The target is the flagellar protein FliT from Dickeya chrysanthemi: MENLSPLLIEYQGLLKLIRNIKAMALNGLWDDVVEQEIVYIQSIERISQINVPANIPSTVQLQFRQLLQDILDTESQVKELLQNRMQELAVLIQQSQNQKSINNTYAEFSDDILPGKPQP

The starting binder is an antibody Fv: VH: QVQLVQSGAEVKKPGASVKVSCKASGYNFLPYAINWVRQAPRQGLEWMGMIILFDGSTRYAQKFKDRVTMTRDTSTSTVYMELSSLRSEDTAVYYCARMIQFGGDPLGLSYWGQGTLVTVSS VL: DIVMTQTPLSLSVTPGQPASISCRSSESLLGSGSLYSLYWYLHKPGQPPQLLIYLASRRHSGVPDRFSGSGSGTDFTLKISRVEAEDVGVYYCMQGLQYPLTFGGGTKVEIK

The predicted pose of the binder on its target:
Amino acid sequence: MENLSPLLIEYQGLLKLIRNIKAMALNGLWDDVVEQEIVYIQSIERISQINVPANIPSTVQLQFRQLLQDILDTESQVKELLQNRMQELAVLIQQSQNQKSINNTYAEFSDDILPGKPQP
Amino acid sequence: QVQLVQSGAEVKKPGASVKVSCKASGYNFLPYAINWVRQAPRQGLEWMGMIILFDGSTRYAQKFKDRVTMTRDTSTSTVYMELSSLRSEDTAVYYCARMIQFGGDPLGLSYWGQGTLVTVSS
Amino acid sequence: DIVMTQTPLSLSVTPGQPASISCRSSESLLGSGSLYSLYWYLHKPGQPPQLLIYLASRRHSGVPDRFSGSGSGTDFTLKISRVEAEDVGVYYCMQGLQYPLTFGGGTKVEIK
Repeated sequence: MENLSPLLIEYQGLLKLIRNIKAMALNGLWDDVVEQEIVYIQSIERISQINVPANIPSTVQLQFRQLLQDILDTESQVKELLQNRMQELAVLIQQSQNQKSINNTYAEFSDDILPGKPQP
Repeated sequence: QVQLVQSGAEVKKPGASVKVSCKASGYNFLPYAINWVRQAPRQGLEWMGMIILFDGSTRYAQKFKDRVTMTRDTSTSTVYMELSSLRSEDTAVYYCARMIQFGGDPLGLSYWGQGTLVTVSS
Repeated sequence: DIVMTQTPLSLSVTPGQPASISCRSSESLLGSGSLYSLYWYLHKPGQPPQLLIYLASRRHSGVPDRFSGSGSGTDFTLKISRVEAEDVGVYYCMQGLQYPLTFGGGTKVEIK
């Protein structure tokens, strides 16, 4: 087994990173998800600057194609988890606003939905 | 280094077509989109559409949908934008730009080609 | 389509002084993962546009730290802490949340 390609290692690292983000989302670690999403985007940009060498053996090409498919599938799963979380937050914010409306005699409200935080 | 090199300037008559090329400096398996953005004289930037190098899938702005075709040649890492039925208002500088996506969502245009001037005149 | 509105249309700045450019969107730009899909570009004469800021507040590789982006929801700001001669050009904001991608009208920055 020849694993002498630094590029293959970079793609495997990208897959590990998105799988870690998926695991964090499944465990409700939403602040960590947001932070690691930025790291993931930066890693994609860095790896995207690395050219694929010419004349790569077909077996190595197949490895890259399989890694890419796994990466894309995991990205889609993470996006679904994030969308479901945003829907959950929307419900919670509405419930809080209903309670806030009931109690709203002396409160000052200056907050809108905060940037960079999970939303309903 | 990522570089996008575009074909040279073109002069066309109304009703003709133009095909602008955009060559990336190498090949990559990651699913990027090459986007086309134009700027008419004294105007801002206008997005025209995109093509994903990996599978050739496309998305076009509604304004151009009936006149634009984007294709790619993976062996040369080159994409093409063809705009048909040219009018004088199509006179512009046409840029290609690379975009990375996450879960199908765009993440901005990180690298741009040098631009191709297309002049449409009678 | 999401409309992007930039102000001011132009700035004339003494070298070494700060500059501030505003961008407002017609809809919230909050995307997946609670990140704002807002980008800033500099278009220098004779050059293609270059990315300065991505995801509202992150500097692109190689961009000097005198550039900073901020904002949330529909209101975003690009600041240059000390304008230099090389910063001359037209600045554009862009939203990447929805297709079609749309740009602000541009802000021309000149040196006095």

The site is largely helical. VH CDR-H1 lies against FliT's Tyr11, Val52 and Phe64, CDR-H3 reaches among Ile18, Tyr40, Glu75 and Lys79, and VL meets the helix bearing Glu37 and Gln42. Binder residues are labelled VH or VL, and unlabelled residues belong to FliT. Numbering runs sequentially along each chain rather than by an antibody convention.

All structures and outcomes here are computed, not measured. Each trial edits the reference, the best design so far.

## Trial 1: VH 31 and VL 34

Alanine goes in place of VH Pro31, which touches Leu68 and Leu72, and glycine in place of VL Ser34, which grazes Val34. Carrying both, the binder is predicted to bind like the reference, which stays. The pose shifts and alanine keeps only Leu68, suggesting that the proline ring is dispensable.

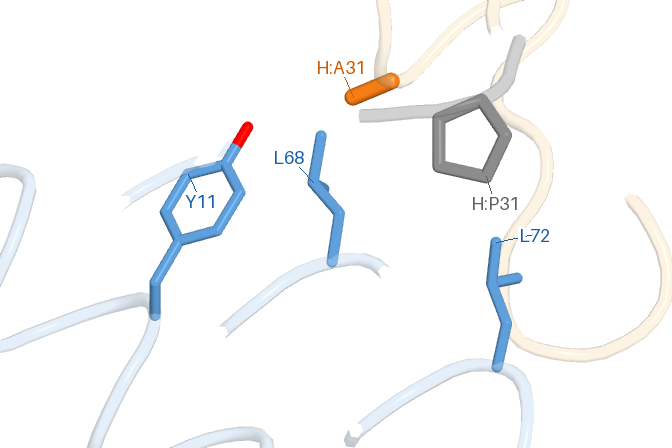
Alanine in place of VH Pro31 near Tyr11, Leu68 and Leu72, with the old side chain gray, the new one orange and target residues blue. Dashes in these pictures mark polar contacts in a single prediction; the discussion ignores those that don't recur across predictions.

## Trial 2: VL 35

VL Leu35 rests against Glu37 and Ile38. With tyrosine in its place, predicted binding ends up about as before, and the edit is dropped. The ring only brushes Glu37 and Ile41, so its extra bulk apparently goes unused.

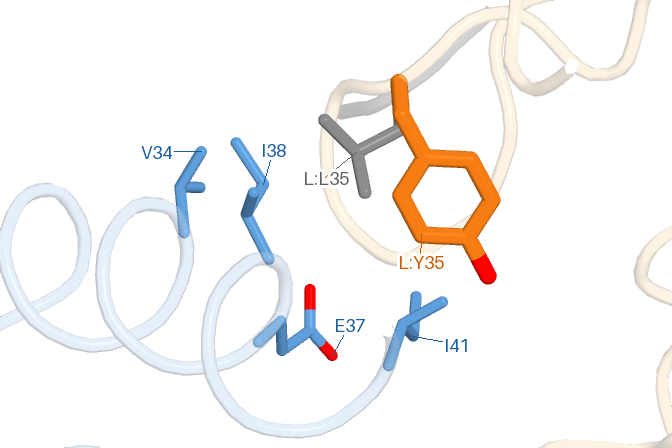
Tyrosine in place of VL Leu35, with Glu37, Ile38 and Ile41.

## Trial 3: VL 34

Histidine goes in place of VL Ser34, at the edge of Val34. Bearing this substitution, the binder has unchanged predicted strength, and the reference stands. Histidine meets Leu82, Arg85 and Met86 and hydrogen-bonds to the Leu82 backbone. More contacts need not mean a better design.

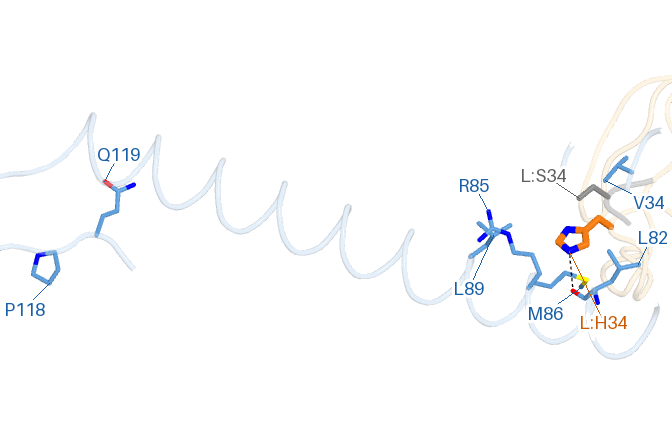
Histidine in place of VL Ser34, with Val34, Leu82, Arg85 and Met86.

## Trial 4: VH 27, VH 111 and VL 34

Tryptophan goes in place of VH Tyr27, histidine in place of VH Tyr111, and threonine in place of VL Ser34. The old residues respectively hold Val52 by packing and a backbone hydrogen bond, hydrogen-bond to Gln49, and graze Val34. The set counts as neutral for predicted binding and is dropped. Threonine still grazes Val34, but neither new ring finds a steady partner, so the tyrosine contacts seem replaceable.

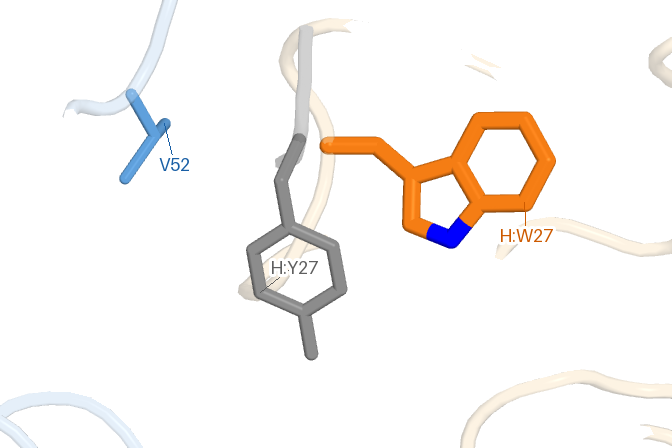
Tryptophan in place of VH Tyr27, with Val52.

## Trial 5: VH 110 and VL 36

Aspartate goes in place of VH Ser110, which hydrogen-bonds to Glu45, and asparagine in place of VL Tyr36, which has no lasting target contact. Carrying these, the modelled binder probably binds worse, so the reference stays. Neither new residue engages FliT steadily. Losing the serine's bond may matter, but the edits cannot be separated.

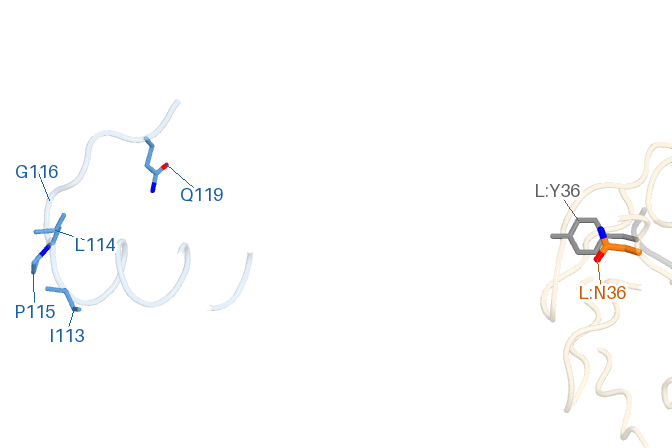
Asparagine in place of VL Tyr36, with Ile113, Leu114 and Pro115.

## Trial 6: VH 110 and VL 54

Glycine goes in place of VH Ser110 and serine in place of the framework residue VL Tyr54, the hydrogen-bond partners of Glu45 and Gln42 respectively. Predicted binding ends up far worse, and both are dropped. No reliable pose emerges, so contacts cannot explain the loss.

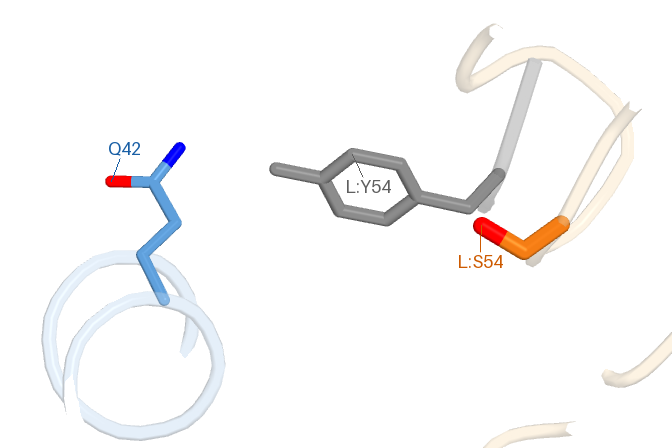
Serine in place of VL Tyr54, with Gln42.

## Trial 7: VL 33 and VL 60

Isoleucine goes in place of VL Gly33, which skims Val34, Glu37 and Leu82, and tyrosine in place of VL His60, which skims Glu45. Bearing both, the binder is predicted to bind more strongly and becomes the reference. Isoleucine nestles among Trp30, Val34, Leu82 and Arg85, while tyrosine lies against Glu45 and hydrogen-bonds to it. Either the nonpolar burial or the new bond could account for the gain.

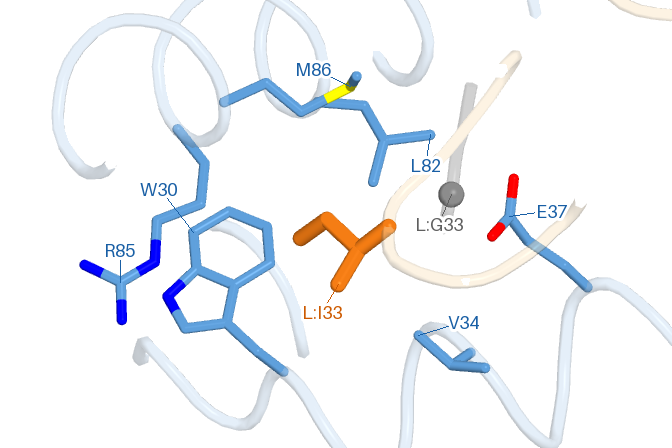
Isoleucine in place of VL Gly33, with Trp30, Val34, Leu82 and Arg85.

## Trial 8: VH 28, VH 32 and VL 34

Methionine goes in place of VH Asn28, which hydrogen-bonds to Tyr11 and the backbones of Ile47 and Ile50. Arginine replaces the unengaged VH Tyr32, and asparagine replaces VL Ser34 beside Val34. The trio rates as neutral for predicted binding and is not kept. In a shifted pose, arginine forms a salt bridge with Glu45, asparagine meets Met86, and methionine merely brushes Gln61. VL Ile33 loses Trp30 and Val34, so gains and losses may cancel.

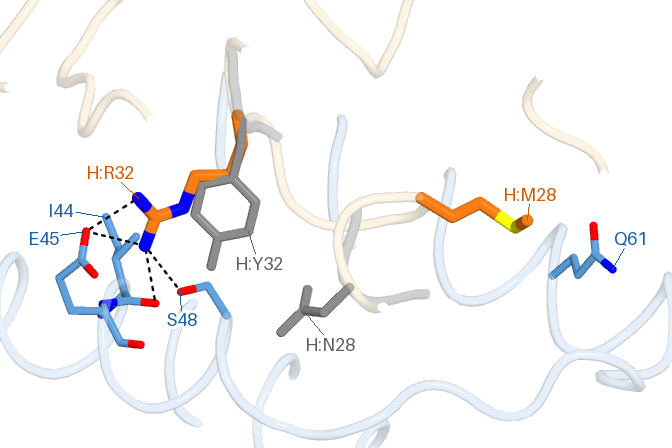
Methionine in place of VH Asn28 and arginine in place of VH Tyr32, with Ile44, Glu45, Ser48 and Gln61, the old binder overlaid on the new pose.

## Trial 9: VH 32

Serine goes in place of VH Tyr32, which has no steady partner. Carrying it, the binder is expected to bind like the reference, which stays. Serine is equally unengaged, suggesting that this position contributes little here.

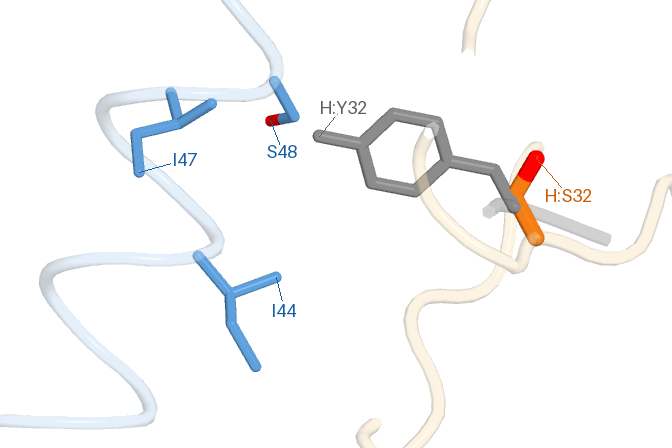
Serine in place of VH Tyr32, with Ile44, Ile47 and Ser48.

## Trial 10: VL 33

Glycine returns in place of VL Ile33, which contacts Trp30, Val34, Leu82 and Arg85. Predicted binding ends up worse, so isoleucine stays. Glycine only skims the surface. Because VL Tyr60 remains, this trial isolates a contribution from isoleucine, probably through covering nonpolar surface.

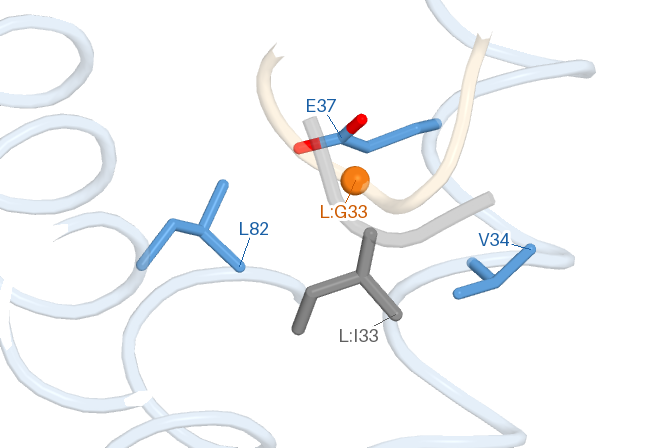
Glycine in place of VL Ile33, with Val34, Glu37 and Leu82, the old binder overlaid on the new pose.

## Trial 11: VL 33 again

Valine goes in place of VL Ile33, on that same patch. Bearing it, the binder is predicted to bind less strongly, and the edit is dropped. Valine rests only on Glu37. Though also branched and nonpolar, it is one carbon smaller and apparently cannot span Val34 and Leu82.

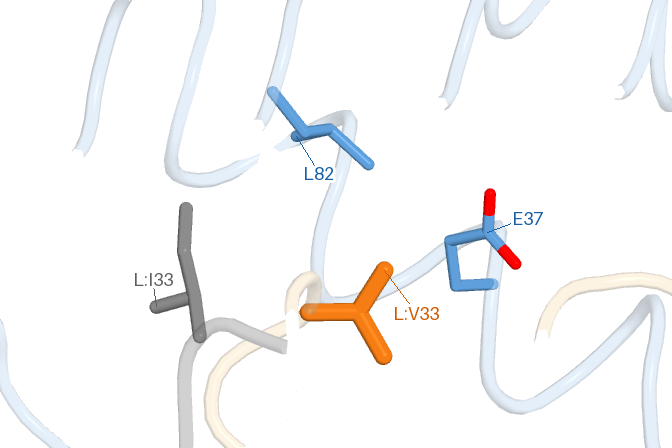
Valine in place of VL Ile33, with Glu37 and Leu82, the old binder overlaid on the new pose.

## Trial 12: VH 107, VH 111 and VL 60

Methionine goes in place of VH Leu107, which touches Ile41. Glutamine replaces VH Tyr111 and asparagine replaces VL Tyr60, the hydrogen-bond partners of Gln49 and Glu45 respectively. The combination is a loser for predicted binding and is discarded. The pose shifts, methionine moves to Glu45, and neither amide holds a contact. The amides may be too short, though no single edit can be blamed.

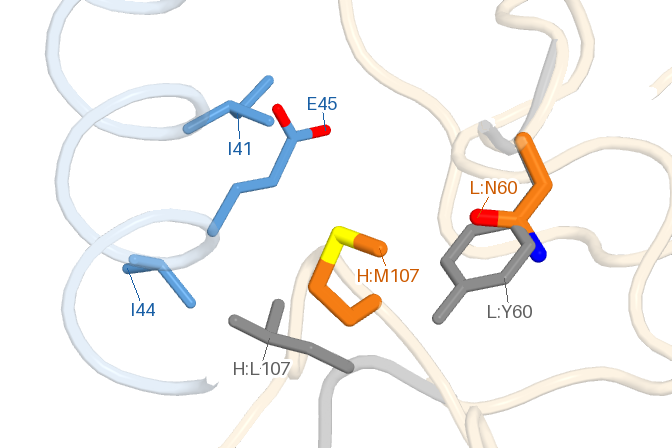
Methionine in place of VH Leu107 and asparagine in place of VL Tyr60, with Ile41, Ile44 and Glu45, the old binder overlaid on the new pose.

## Trial 13: VH 110 and VL 34

Aspartate goes in place of VH Ser110, bonded to Glu45, and glycine in place of VL Ser34, beside Val34. Carrying both, the binder is predicted to bind like the reference, which stays. Glycine brushes Met86, and aspartate sits near the like-charged Glu45. New contacts elsewhere may offset any repulsion.

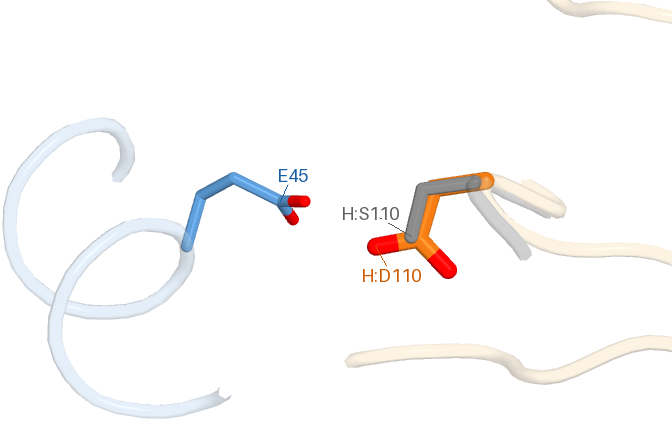
Aspartate in place of VH Ser110, with Glu45.

## Trial 14: VH 28, VH 31 and VL 35

Leucine goes in place of VH Asn28, bonded to Tyr11 and the Ile47 and Ile50 backbones. Alanine replaces VH Pro31, against Leu68, and tyrosine replaces VL Leu35, against Glu37 and Ile38. Predicted binding ends up far better, and this becomes the reference.

Leucine settles among Leu7, Tyr11, Val52 and Phe64. Alanine keeps Leu68, while tyrosine contacts Glu37 and Ile41 and hydrogen-bonds to Lys79. Burying leucine in a hydrophobic cluster is a plausible cause. However, the other two edits were neutral only on an earlier reference, so credit belongs to the set.

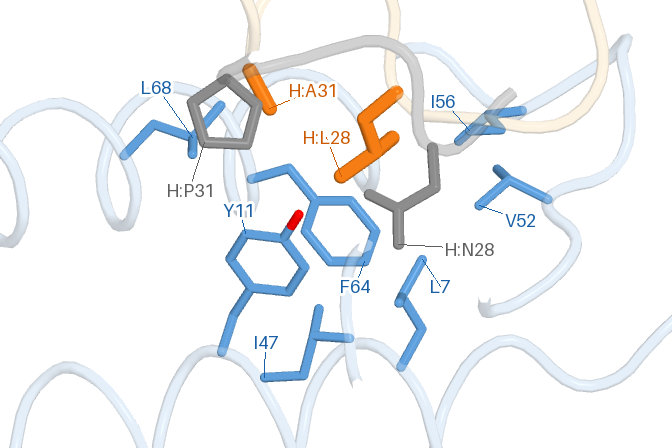
Leucine in place of VH Asn28 and alanine in place of VH Pro31, with Leu7, Tyr11, Val52, Phe64 and Leu68.

## Trial 15: VH 105 and VL 61

Arginine goes in place of VH Asp105, salt-bridged to Lys79, and glutamine in place of VL Ser61, hydrogen-bonded to Gln49. Bearing these, the binder is predicted to bind far less strongly, and both are dropped. Arginine pairs with Glu75 but brings positive charge close to Lys79. Glutamine contacts Glu45 and Gln49, while VH Leu28 loses Leu7 and Val52. The charge reversal is a likely cause, though it is not tested alone.

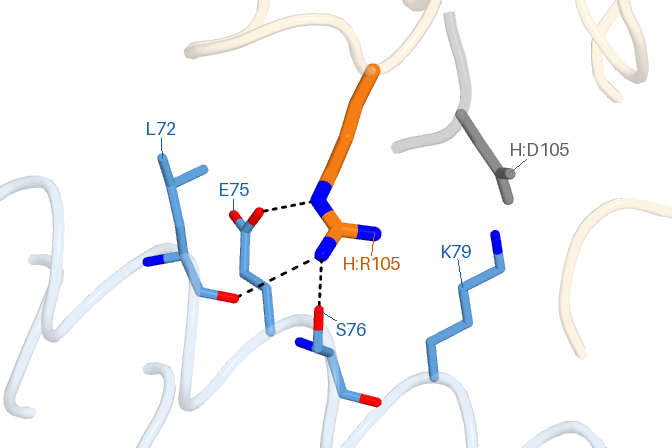
Arginine in place of VH Asp105, with Leu72, Glu75, Ser76 and Lys79.

## Trial 16: VH 110

Aspartate goes in place of VH Ser110, which now lacks a steady target contact. The edit is a narrow winner for predicted binding and is kept. Aspartate only brushes Ser48 and Gln49, while VH Tyr111 and VL Tyr60 gain hydrogen bonds to Gln49 and VL Ser61 loses one. The slight benefit may be indirect and depend on context: unlike in trials 5 and 13, there is no serine bond to Glu45 to give up.

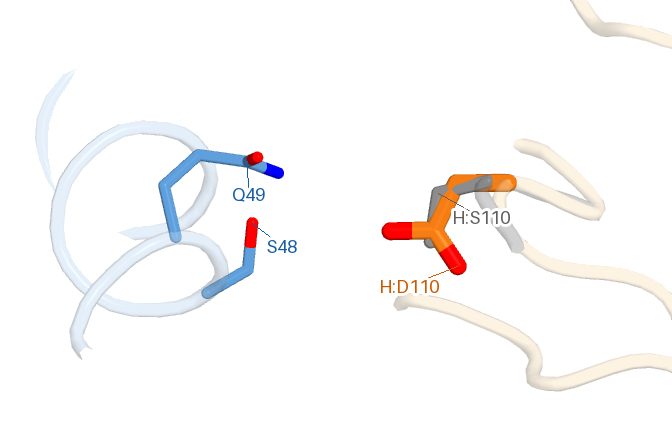
Aspartate in place of VH Ser110, with Ser48 and Gln49.

## What FliT wants from a binder

The best design carries VH Leu28, VH Ala31, VH Asp110, VL Ile33, VL Tyr35 and VL Tyr60, and is predicted to bind far better than the start, with a confidently modelled interface: VH: QVQLVQSGAEVKKPGASVKVSCKASGYLFLAYAINWVRQAPRQGLEWMGMIILFDGSTRYAQKFKDRVTMTRDTSTSTVYMELSSLRSEDTAVYYCARMIQFGGDPLGLDYWGQGTLVTVSS VL: DIVMTQTPLSLSVTPGQPASISCRSSESLLGSISYYSLYWYLHKPGQPPQLLIYLASRRYSGVPDRFSGSGSGTDFTLKISRVEAEDVGVYYCMQGLQYPLTFGGGTKVEIK

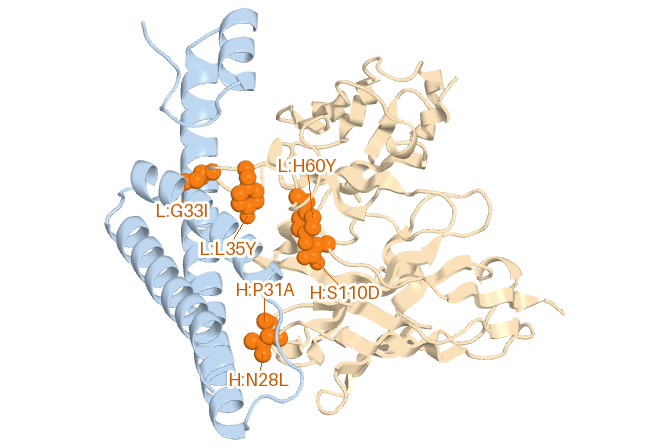
The whole complex, with FliT pale blue, the binder pale orange and side chains that differ from the start as orange spheres.

The predictions favor nonpolar side chains on two patches. The clearest case is isoleucine at VL 33, spanning Val34 and Leu82. Leucine at VH 28, against Tyr11 and Phe64, is favored together with VH Ala31 and VL Tyr35. VH Phe54 and VH Phe102 also pack broadly, though neither is varied.

Evidence from combined edits favors an acid at VH 105 facing Lys79, leucine at VH 107 on Ile41, and tyrosines at VL 54 and VL 60 along Glu45 and Gln49. VL 34 and VH 32 tolerate varied side chains, and aspartate at VH 110 helps slightly in one setting. The predictions argue against shrinking VL Ile33 and, less directly, against placing positive charge beside Lys79 or trading those two tyrosines for small polar residues.